Target, a YlxR domain-containing protein from Ureaplasma: MAMKVNERTCVFSKEKYPKDHLVRFVIINGELIFSLNYHRGYYLMIQKNTNIQKVCQFLKKRFMIKNEEQVYRILEQLIQSLI

Starting nanobody (VHH): EVQLVESGGGLVQPGGSLRLSCAASGRIDNIISMAWYRQAPGKGRELVAGITSDGDTYYADSVKGRFTISRDNAKNTLYLQMNSLRPEDTAVYYCAAVKIRVRRLGGSAPYLTEYWGQGTLVTVSS

This is the structural model for those sequences.
Amino acid sequence: MAMKVNERTCVFSKEKYPKDHLVRFVIINGELIFSLNYHRGYYLMIQKNTNIQKVCQFLKKRFMIKNEEQVYRILEQLIQSLI
Amino acid sequence: EVQLVESGGGLVQPGGSLRLSCAASGRIDNIISMAWYRQAPGKGRELVAGITSDGDTYYADSVKGRFTISRDNAKNTLYLQMNSLRPEDTAVYYCAAVKIRVRRLGGSAPYLTEYWGQGTLVTVSS
């Protein structure tokens, strides 16, 4: 079995990627916050073709977040950064 | 490339107030959130409060109702108004910012980088 150092699983797709190709977030009091060094982290792969509507719906259900509109806008910023 | 400089720490009596400032400079484009963390002696670093680029705020339960985070976008400065201070609020307070980064190779996923200030000490005397 090959060791895959610094890989993390995308919480949405369940696929593994290098950690530095993923965005990290935490959940604090029902808020989804993008952070690199605090608390238990979860990871997302974001690409140009990512369906952010579906990702946000998933995140709301999985984590019962209150700030889904803000998360949507940050995901839009992430995709825009790729253009 | 992003520099964060905290100020405003000091000695204050229980029940008192302090306002911390964090001036951001350098390549500050694409910052998506800023936050205050604190670290008391012998403890791990913990989140105090944060604010997103759209102005949404969040707070640790221990400070909710007493602390207010805000940002002045014209000055690129983050603030933490701390009211009703308690001895357990004694800590070094750190400013942090999260910035979106993109590799130049095209088609690459974005990633995040986190920047930290040097910290400012807040002491609440009992």
């Amino acid at each position: 079995m090959a060791m895959k150092v610094n890989e993390r699983t995308c919480v949405f797709s369940k696929e593994k990627y290098p950690k530095d190709h993923l965005v990290r977030f935490v959940i604090i009091n029902g808020e989804l916050i993008f952070s690199l060094n605090y608390h238990r982290g979860y990871y997302l792969m974001i690409q140009k073709n990512t369906n952010i509507q579906k990702v946000c719906q998933f995140l709301k259900k999985r984590f019962m977040i209150k700030n889904e509109e803000q998360v949507y806008r940050i995901l839009e910023q992430l995709i825009q950064s790729l253009i | 490339e992003v520099q964060l400089v905290e100020s405003g720490g000091g000695l204050v009596q229980p029940g008192g107030s302090l306002r911390l400032s964090c001036a951001a400079s350098g390549r500050i484009d694409n910052i998506i959130s800023m936050a205050w963390y604190r670290q008391a002696p012998g403890k791990g670093r913990e989140l105090v409060a944060g604010i997103t680029s759209d102005g949404d705020t969040y707070y640790a339960d221990s400070v909710k109702g007493r602390f207010t985070i805000s940002r002045d976008n014209a000055k690129n400065t983050l603030y933490l108004q701390m009211n009703s201070l308690r001895p357990e609020d004694t800590a070094v307070y750190y400013c942090a910012a999260v910035k979106i980064r993109v590799r130049r190779l095209g088609g690459s996923a974005p990633y995040l980088t986190e920047y930290w200030g040097q910290g400012t000490l807040v002491t609440v005397s009992s």

The site combined a helical face of the target (Q70, R73, I74, Q77, L78, S81, L82) with strand residues V23, I33 and F34 and the loops around H21, L36 and I46. The binder's CDR3 reached across all three elements, CDR1 met target F34, CDR2 lay against target I33, Q70 and R73, and the framework covered target Y38. Numbering is sequential along each chain and follows no antibody scheme. Every structure and outcome here was computed, and nothing was measured.

## Variant 1: V98I

V98, in the binder's CDR3, only grazed target F34, S35 and L36. With isoleucine, predicted affinity held steady, and the starting design remained the baseline. I98 was just as loosely placed against those residues, so the extra methyl group apparently found nothing to fill.

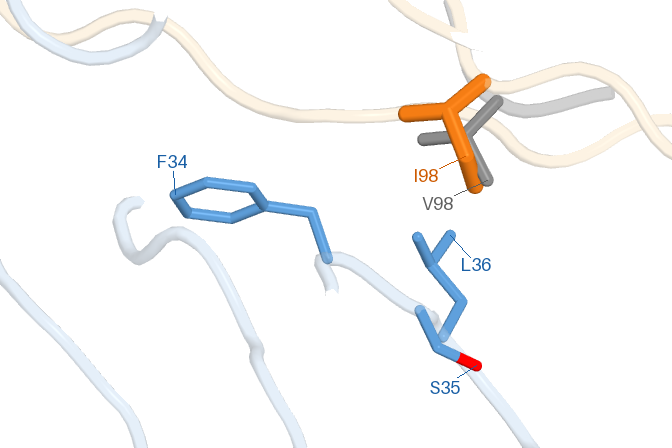
V98I beside target F34, S35 and L36, with the old side chain in gray, the new one in orange and target residues in blue. Only one of the repeated predictions is pictured each time, with dashes for its possible hydrogen bonds; a bond that most other predictions lack is treated as absent in the text.

## Variant 2: P110M

CDR3 residue P110 nestled against target I46, L78 and L82. Predicted affinity fell sharply with methionine, and the substitution was dropped. The complex could not be modelled with confidence, leaving no new contacts to interpret. Proline may both shape the loop and fit this hydrophobic patch in a way a long, flexible chain cannot.

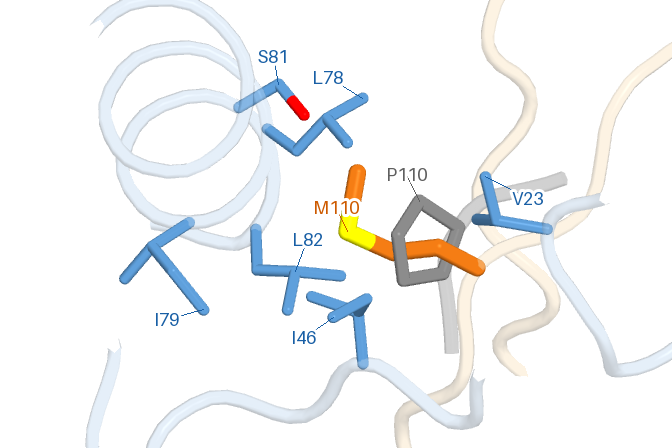
P110M with target residues including I46, L78 and L82.

## Variant 3: S108N

S108 in CDR3 made only glancing contact with target L82. Asparagine left predicted affinity about where it was and was not kept. It brushed target K48 as well as L82, probably too lightly to matter.

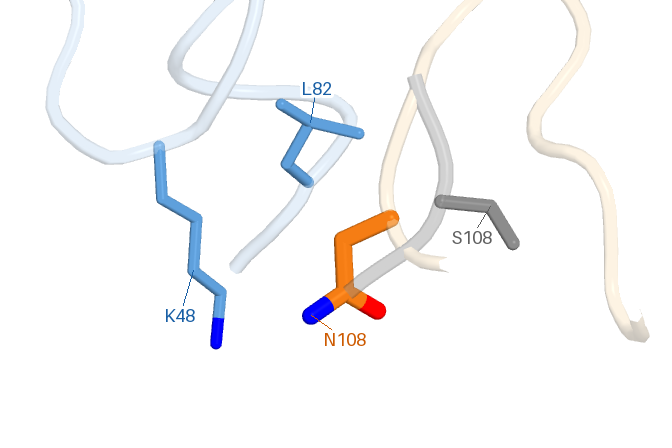
S108N near target K48 and L82.

## Variant 4: E114N

E114, late in CDR3, rested on target L36 and hydrogen-bonded to N37, including its backbone. There was no appreciable change in predicted affinity, so the baseline stood. N114 still lay against L36, but the bonds to N37 disappeared, as did binder L112's packing on L36. Neither those bonds nor the negative charge seemed essential.

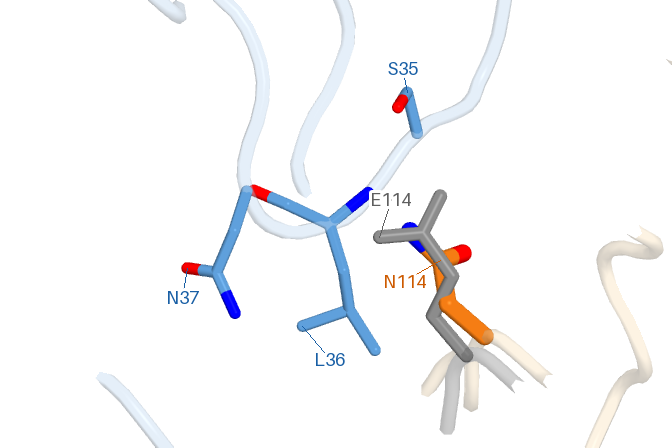
E114N alongside target S35, L36 and N37.

## Variant 5: E114F

Phenylalanine replaced the same glutamate, the one contacting target L36 and N37. Predicted affinity fell, and E114 stayed. No reliable binding arrangement emerged. Since asparagine had given up the N37 bonds harmlessly, the ring's bulk or hydrophobicity was the likelier cause.

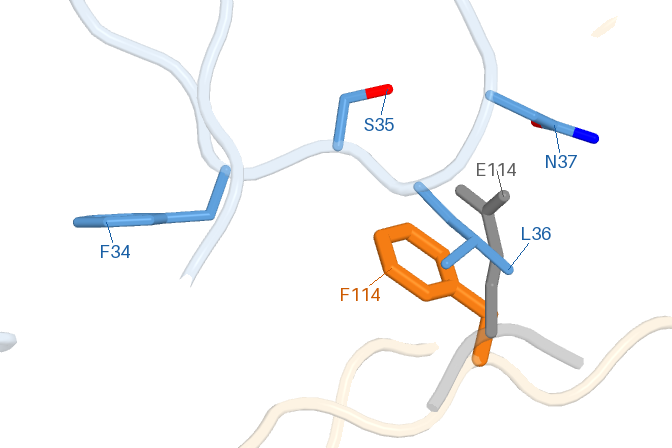
E114F with target F34, S35, L36 and N37.

## Variant 6: D54F

D54 in CDR2 lay against R73 on the target helix. Phenylalanine raised predicted affinity, and this variant became the baseline. F54 contacted both R73 and I74, while a hydrogen bond from binder D61 to target N29 was lost. A larger, uncharged side chain plausibly covered this stretch of helix better than a short carboxylate, which is costly to strip of water.

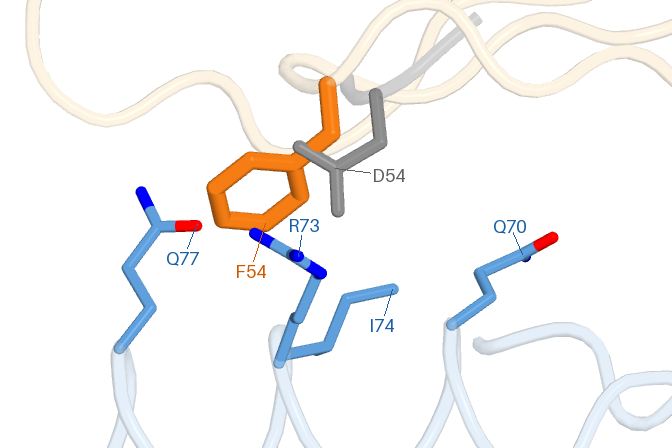
D54F beside target Q70, R73, I74 and Q77.

## Variant 7: S108R

In the new baseline, binder S108 skimmed target I46, Q47 and L82. Predicted affinity was essentially unmoved by arginine, so serine remained. R108 kept only a faint contact with L82, suggesting that its added length and charge went mostly into solvent.

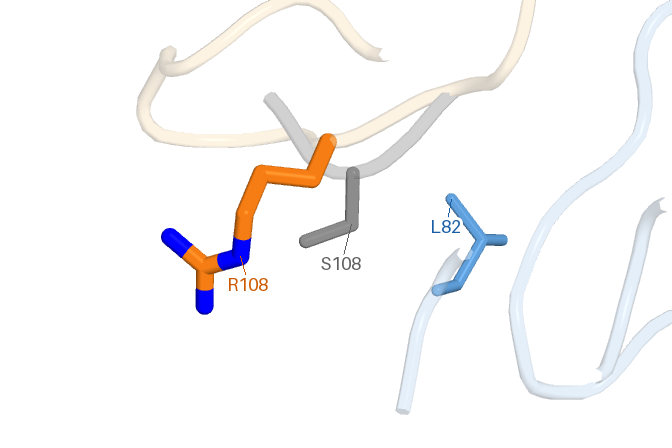
S108R next to target L82.

## Variant 8: S53R

CDR2 residue S53 formed a hydrogen bond with target Q77. Arginine brought a fall in predicted affinity and was discarded. R53 still bonded to Q77 and also packed against it, so the contacts did not explain the loss. Confining a long, charged side chain near target R73 might have carried a cost.

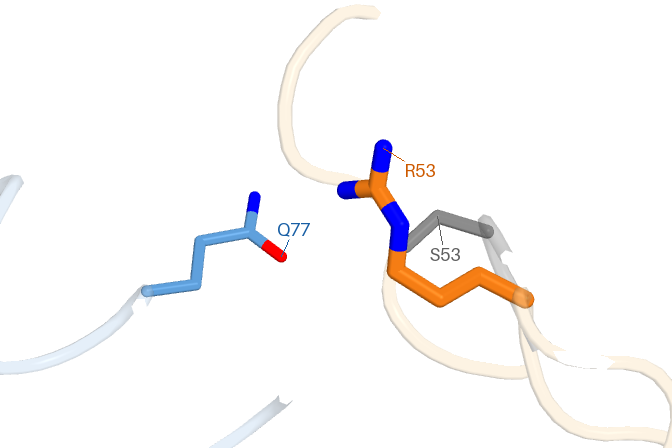
S53R next to target Q77.

## Variant 9: A109S

A109 in CDR3 sat at the edge of contact with target H21, M45, I46 and L82. Predicted affinity rose with serine, which joined D54F in the baseline. S109 hydrogen-bonded to the backbone of H21 and settled against M45, although binder R103 lost its salt bridge to target D20. The hydroxyl probably anchored the loop while demanding little extra room.

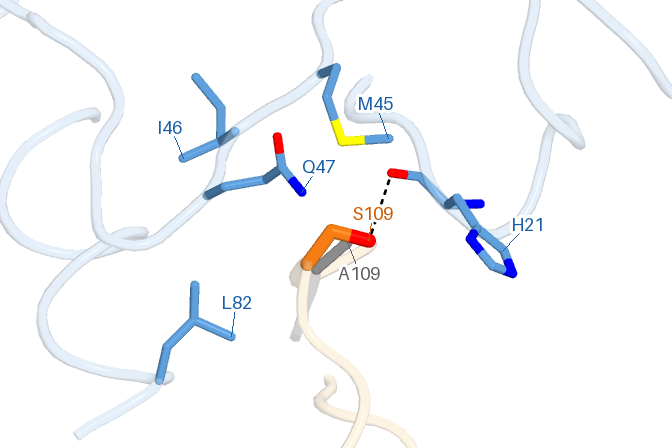
A109S among target H21, M45, I46, Q47 and L82.

## Variant 10: L112V

L112 in CDR3 spanned target V23, F34 and L36. Shortening it to valine caused a large fall in predicted affinity, so leucine was retained. V112 reached only L36, and the return of binder R103's salt bridge to target D20 did not compensate. The hydrophobic surface formed by V23 and F34 appeared to need leucine's reach.

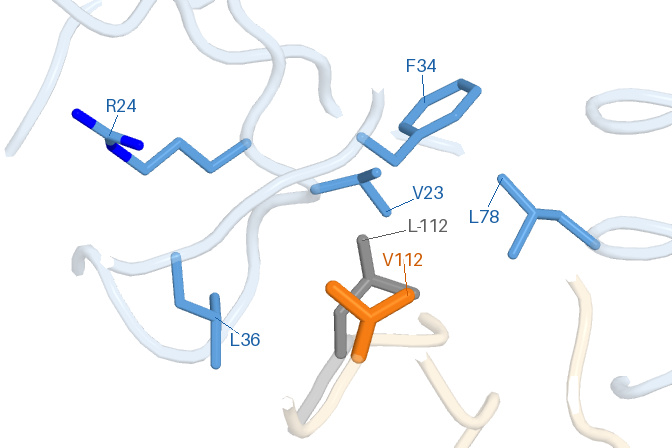
L112V with target V23, R24, F34, L36 and L78.

## Variant 11: R103S

CDR3 residue R103 hydrogen-bonded to the backbone of target D20 and leaned on H21. Predicted affinity stayed level with serine, and the baseline was unchanged. S103 kept the H21 contact without the bond. Elsewhere, binder I32 and F54 gained contact with target Q77, and binder I100 with target S81. Either the arginine contributed little or these shifts offset its loss.

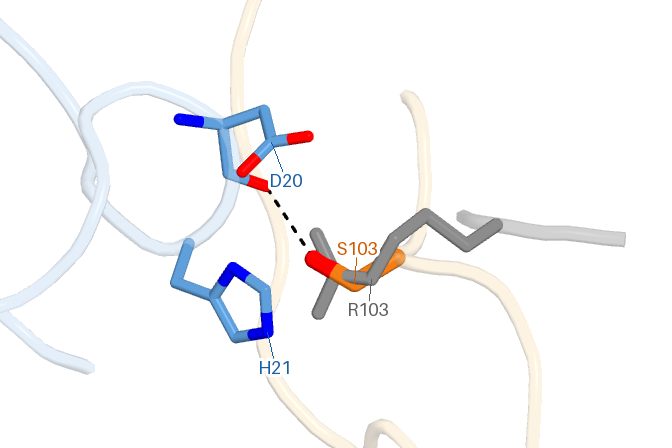
R103S beside target D20 and H21.

## Variant 12: I32L

I32 in CDR1 packed against target F34. With its isomer leucine, predicted affinity rose, and the baseline now carried I32L+D54F+A109S. L32 touched target I74 as well as F34, while binder F54 traded I74 for Q77. Branching one carbon farther from the backbone likely let the side chain bridge the target's strand and helix.

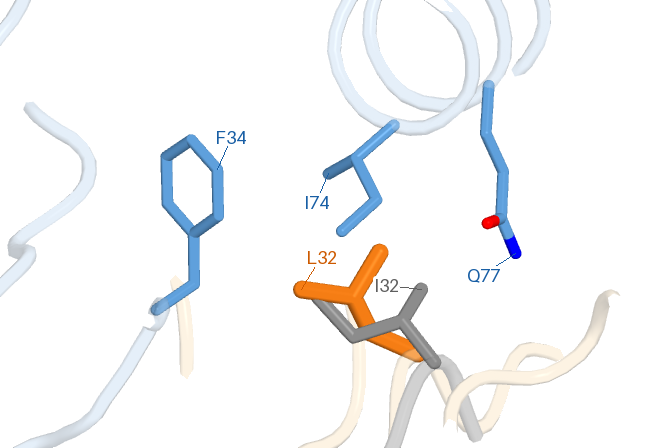
I32L with target F34, I74 and Q77.

## Variant 13: S108N

This substitution recurred on the updated baseline, where binder S108 lightly brushed target I46, Q47, K48 and L82. Again predicted affinity hardly moved, and serine stayed. N108 made the same marginal contacts, consistent with a position on the rim of the interface.

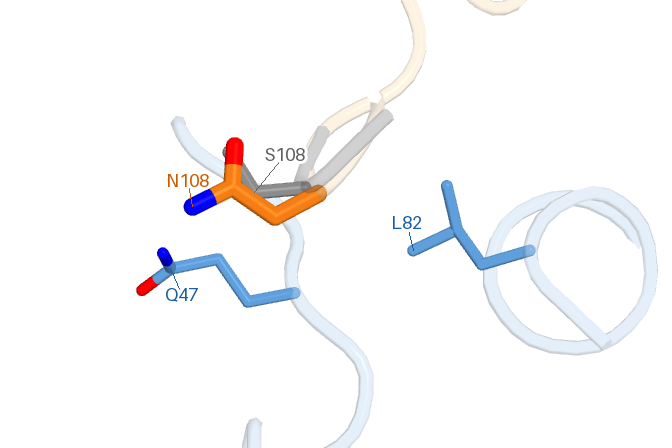
S108N near target Q47 and L82.

## Variant 14: F54H

Binder F54 now rested on target R73 and Q77. Histidine gave about the same predicted affinity and was not adopted. H54 preserved both contacts, and binder R103 regained its salt bridge to target D20. A smaller, more polar ring seemed to serve equally well.

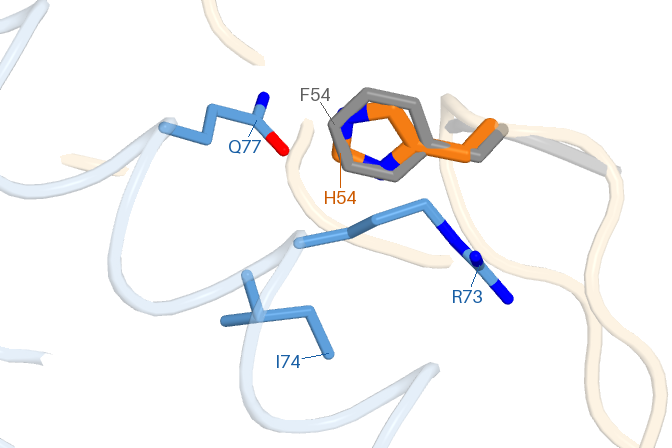
F54H beside target R73, I74 and Q77.

## Variant 15: F54D

The starting aspartate replaced the binder phenylalanine that lay on target R73 and Q77. Predicted affinity fell, so F54 was kept. D54 formed a salt bridge with R73 but lost the packing, and extra polar contacts from binder R103 to target D20 and H21 did not make up for it. Covering the helix was probably worth more than pairing charges there.

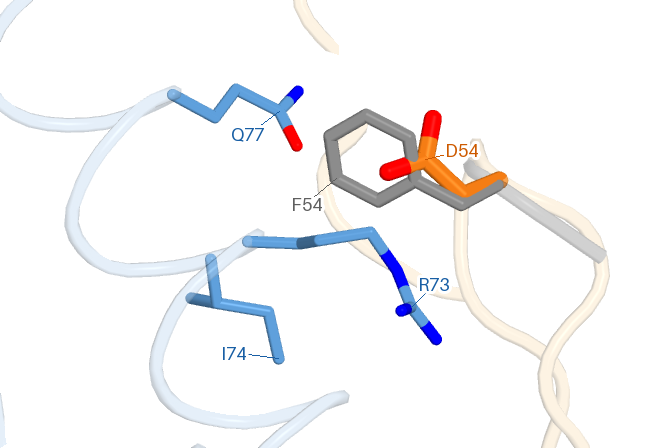
F54D with target R73, I74 and Q77.

## Variant 16: F54Q

Glutamine took the place of binder F54 and its contacts with target R73 and Q77. Predicted affinity was comparable, leaving the baseline as it was. Q54 packed only against R73, while binder P110 picked up target V23. An aromatic ring thus looked unnecessary, and being uncharged and longer than aspartate may have been enough.

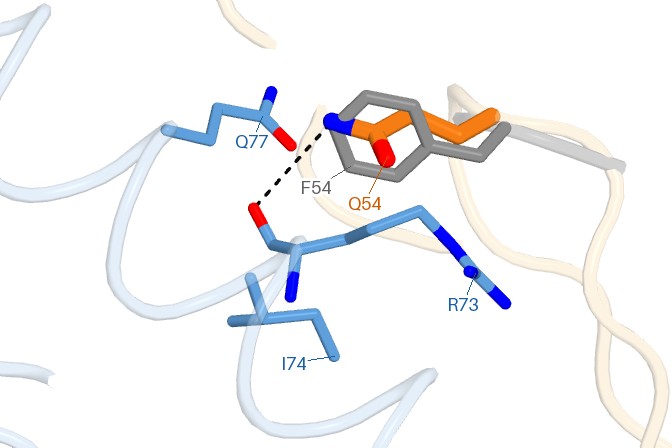
F54Q alongside target R73, I74 and Q77.

## The best design and what the target wants

The best design was I32L+D54F+A109S, from variant 12: EVQLVESGGGLVQPGGSLRLSCAASGRIDNILSMAWYRQAPGKGRELVAGITSFGDTYYADSVKGRFTISRDNAKNTLYLQMNSLRPEDTAVYYCAAVKIRVRRLGGSSPYLTEYWGQGTLVTVSS

Its interface was modelled with confidence, and its predicted affinity stood far above that of the start. Each of its substitutions had produced a rise when added singly to the baseline of the time.

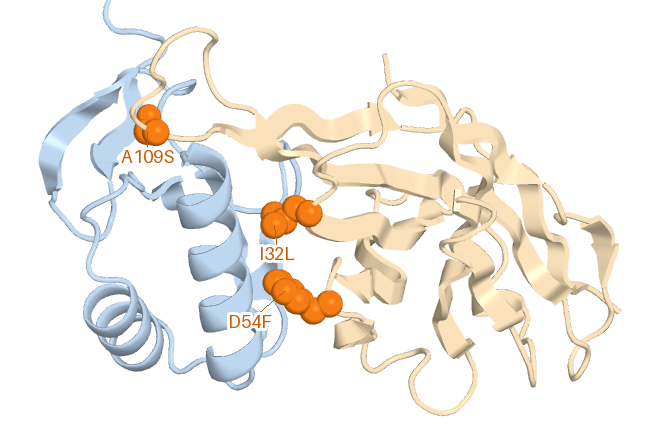
The whole final complex, with the target in pale blue, the binder in pale orange and the side chains from I32L+D54F+A109S as orange spheres.

The predictions favored a closely fitted hydrophobic core. Binder P110 sat on target I46, L78 and L82, binder L112 reached target V23, F34 and L36, and binder L32 linked target F34 to I74. Shape appeared to matter as much as hydrophobicity, since methionine at 110 and valine at 112 were the most damaging substitutions. Binder I100 and V102 added packing along the helix, and binder Y37, L47 and Y58 covered target Y38 and I33 between them, but none of these was varied.

Around that core, the models favored small hydrogen-bonding side chains, with binder S109 facing the backbone of target H21 and binder S53 facing target Q77. Binder position 54 did best with an uncharged residue able to lie along target R73, whether phenylalanine, histidine or glutamine. Position 114 accepted polar glutamate or asparagine, while 98, 103 and 108 were indifferent to the substitutions tried.

On these predictions, the things to avoid were replacing P110 with a long, flexible residue, shortening L112, and placing arginine at 53, phenylalanine at 114 or aspartate at 54, even though that aspartate could pair with target R73.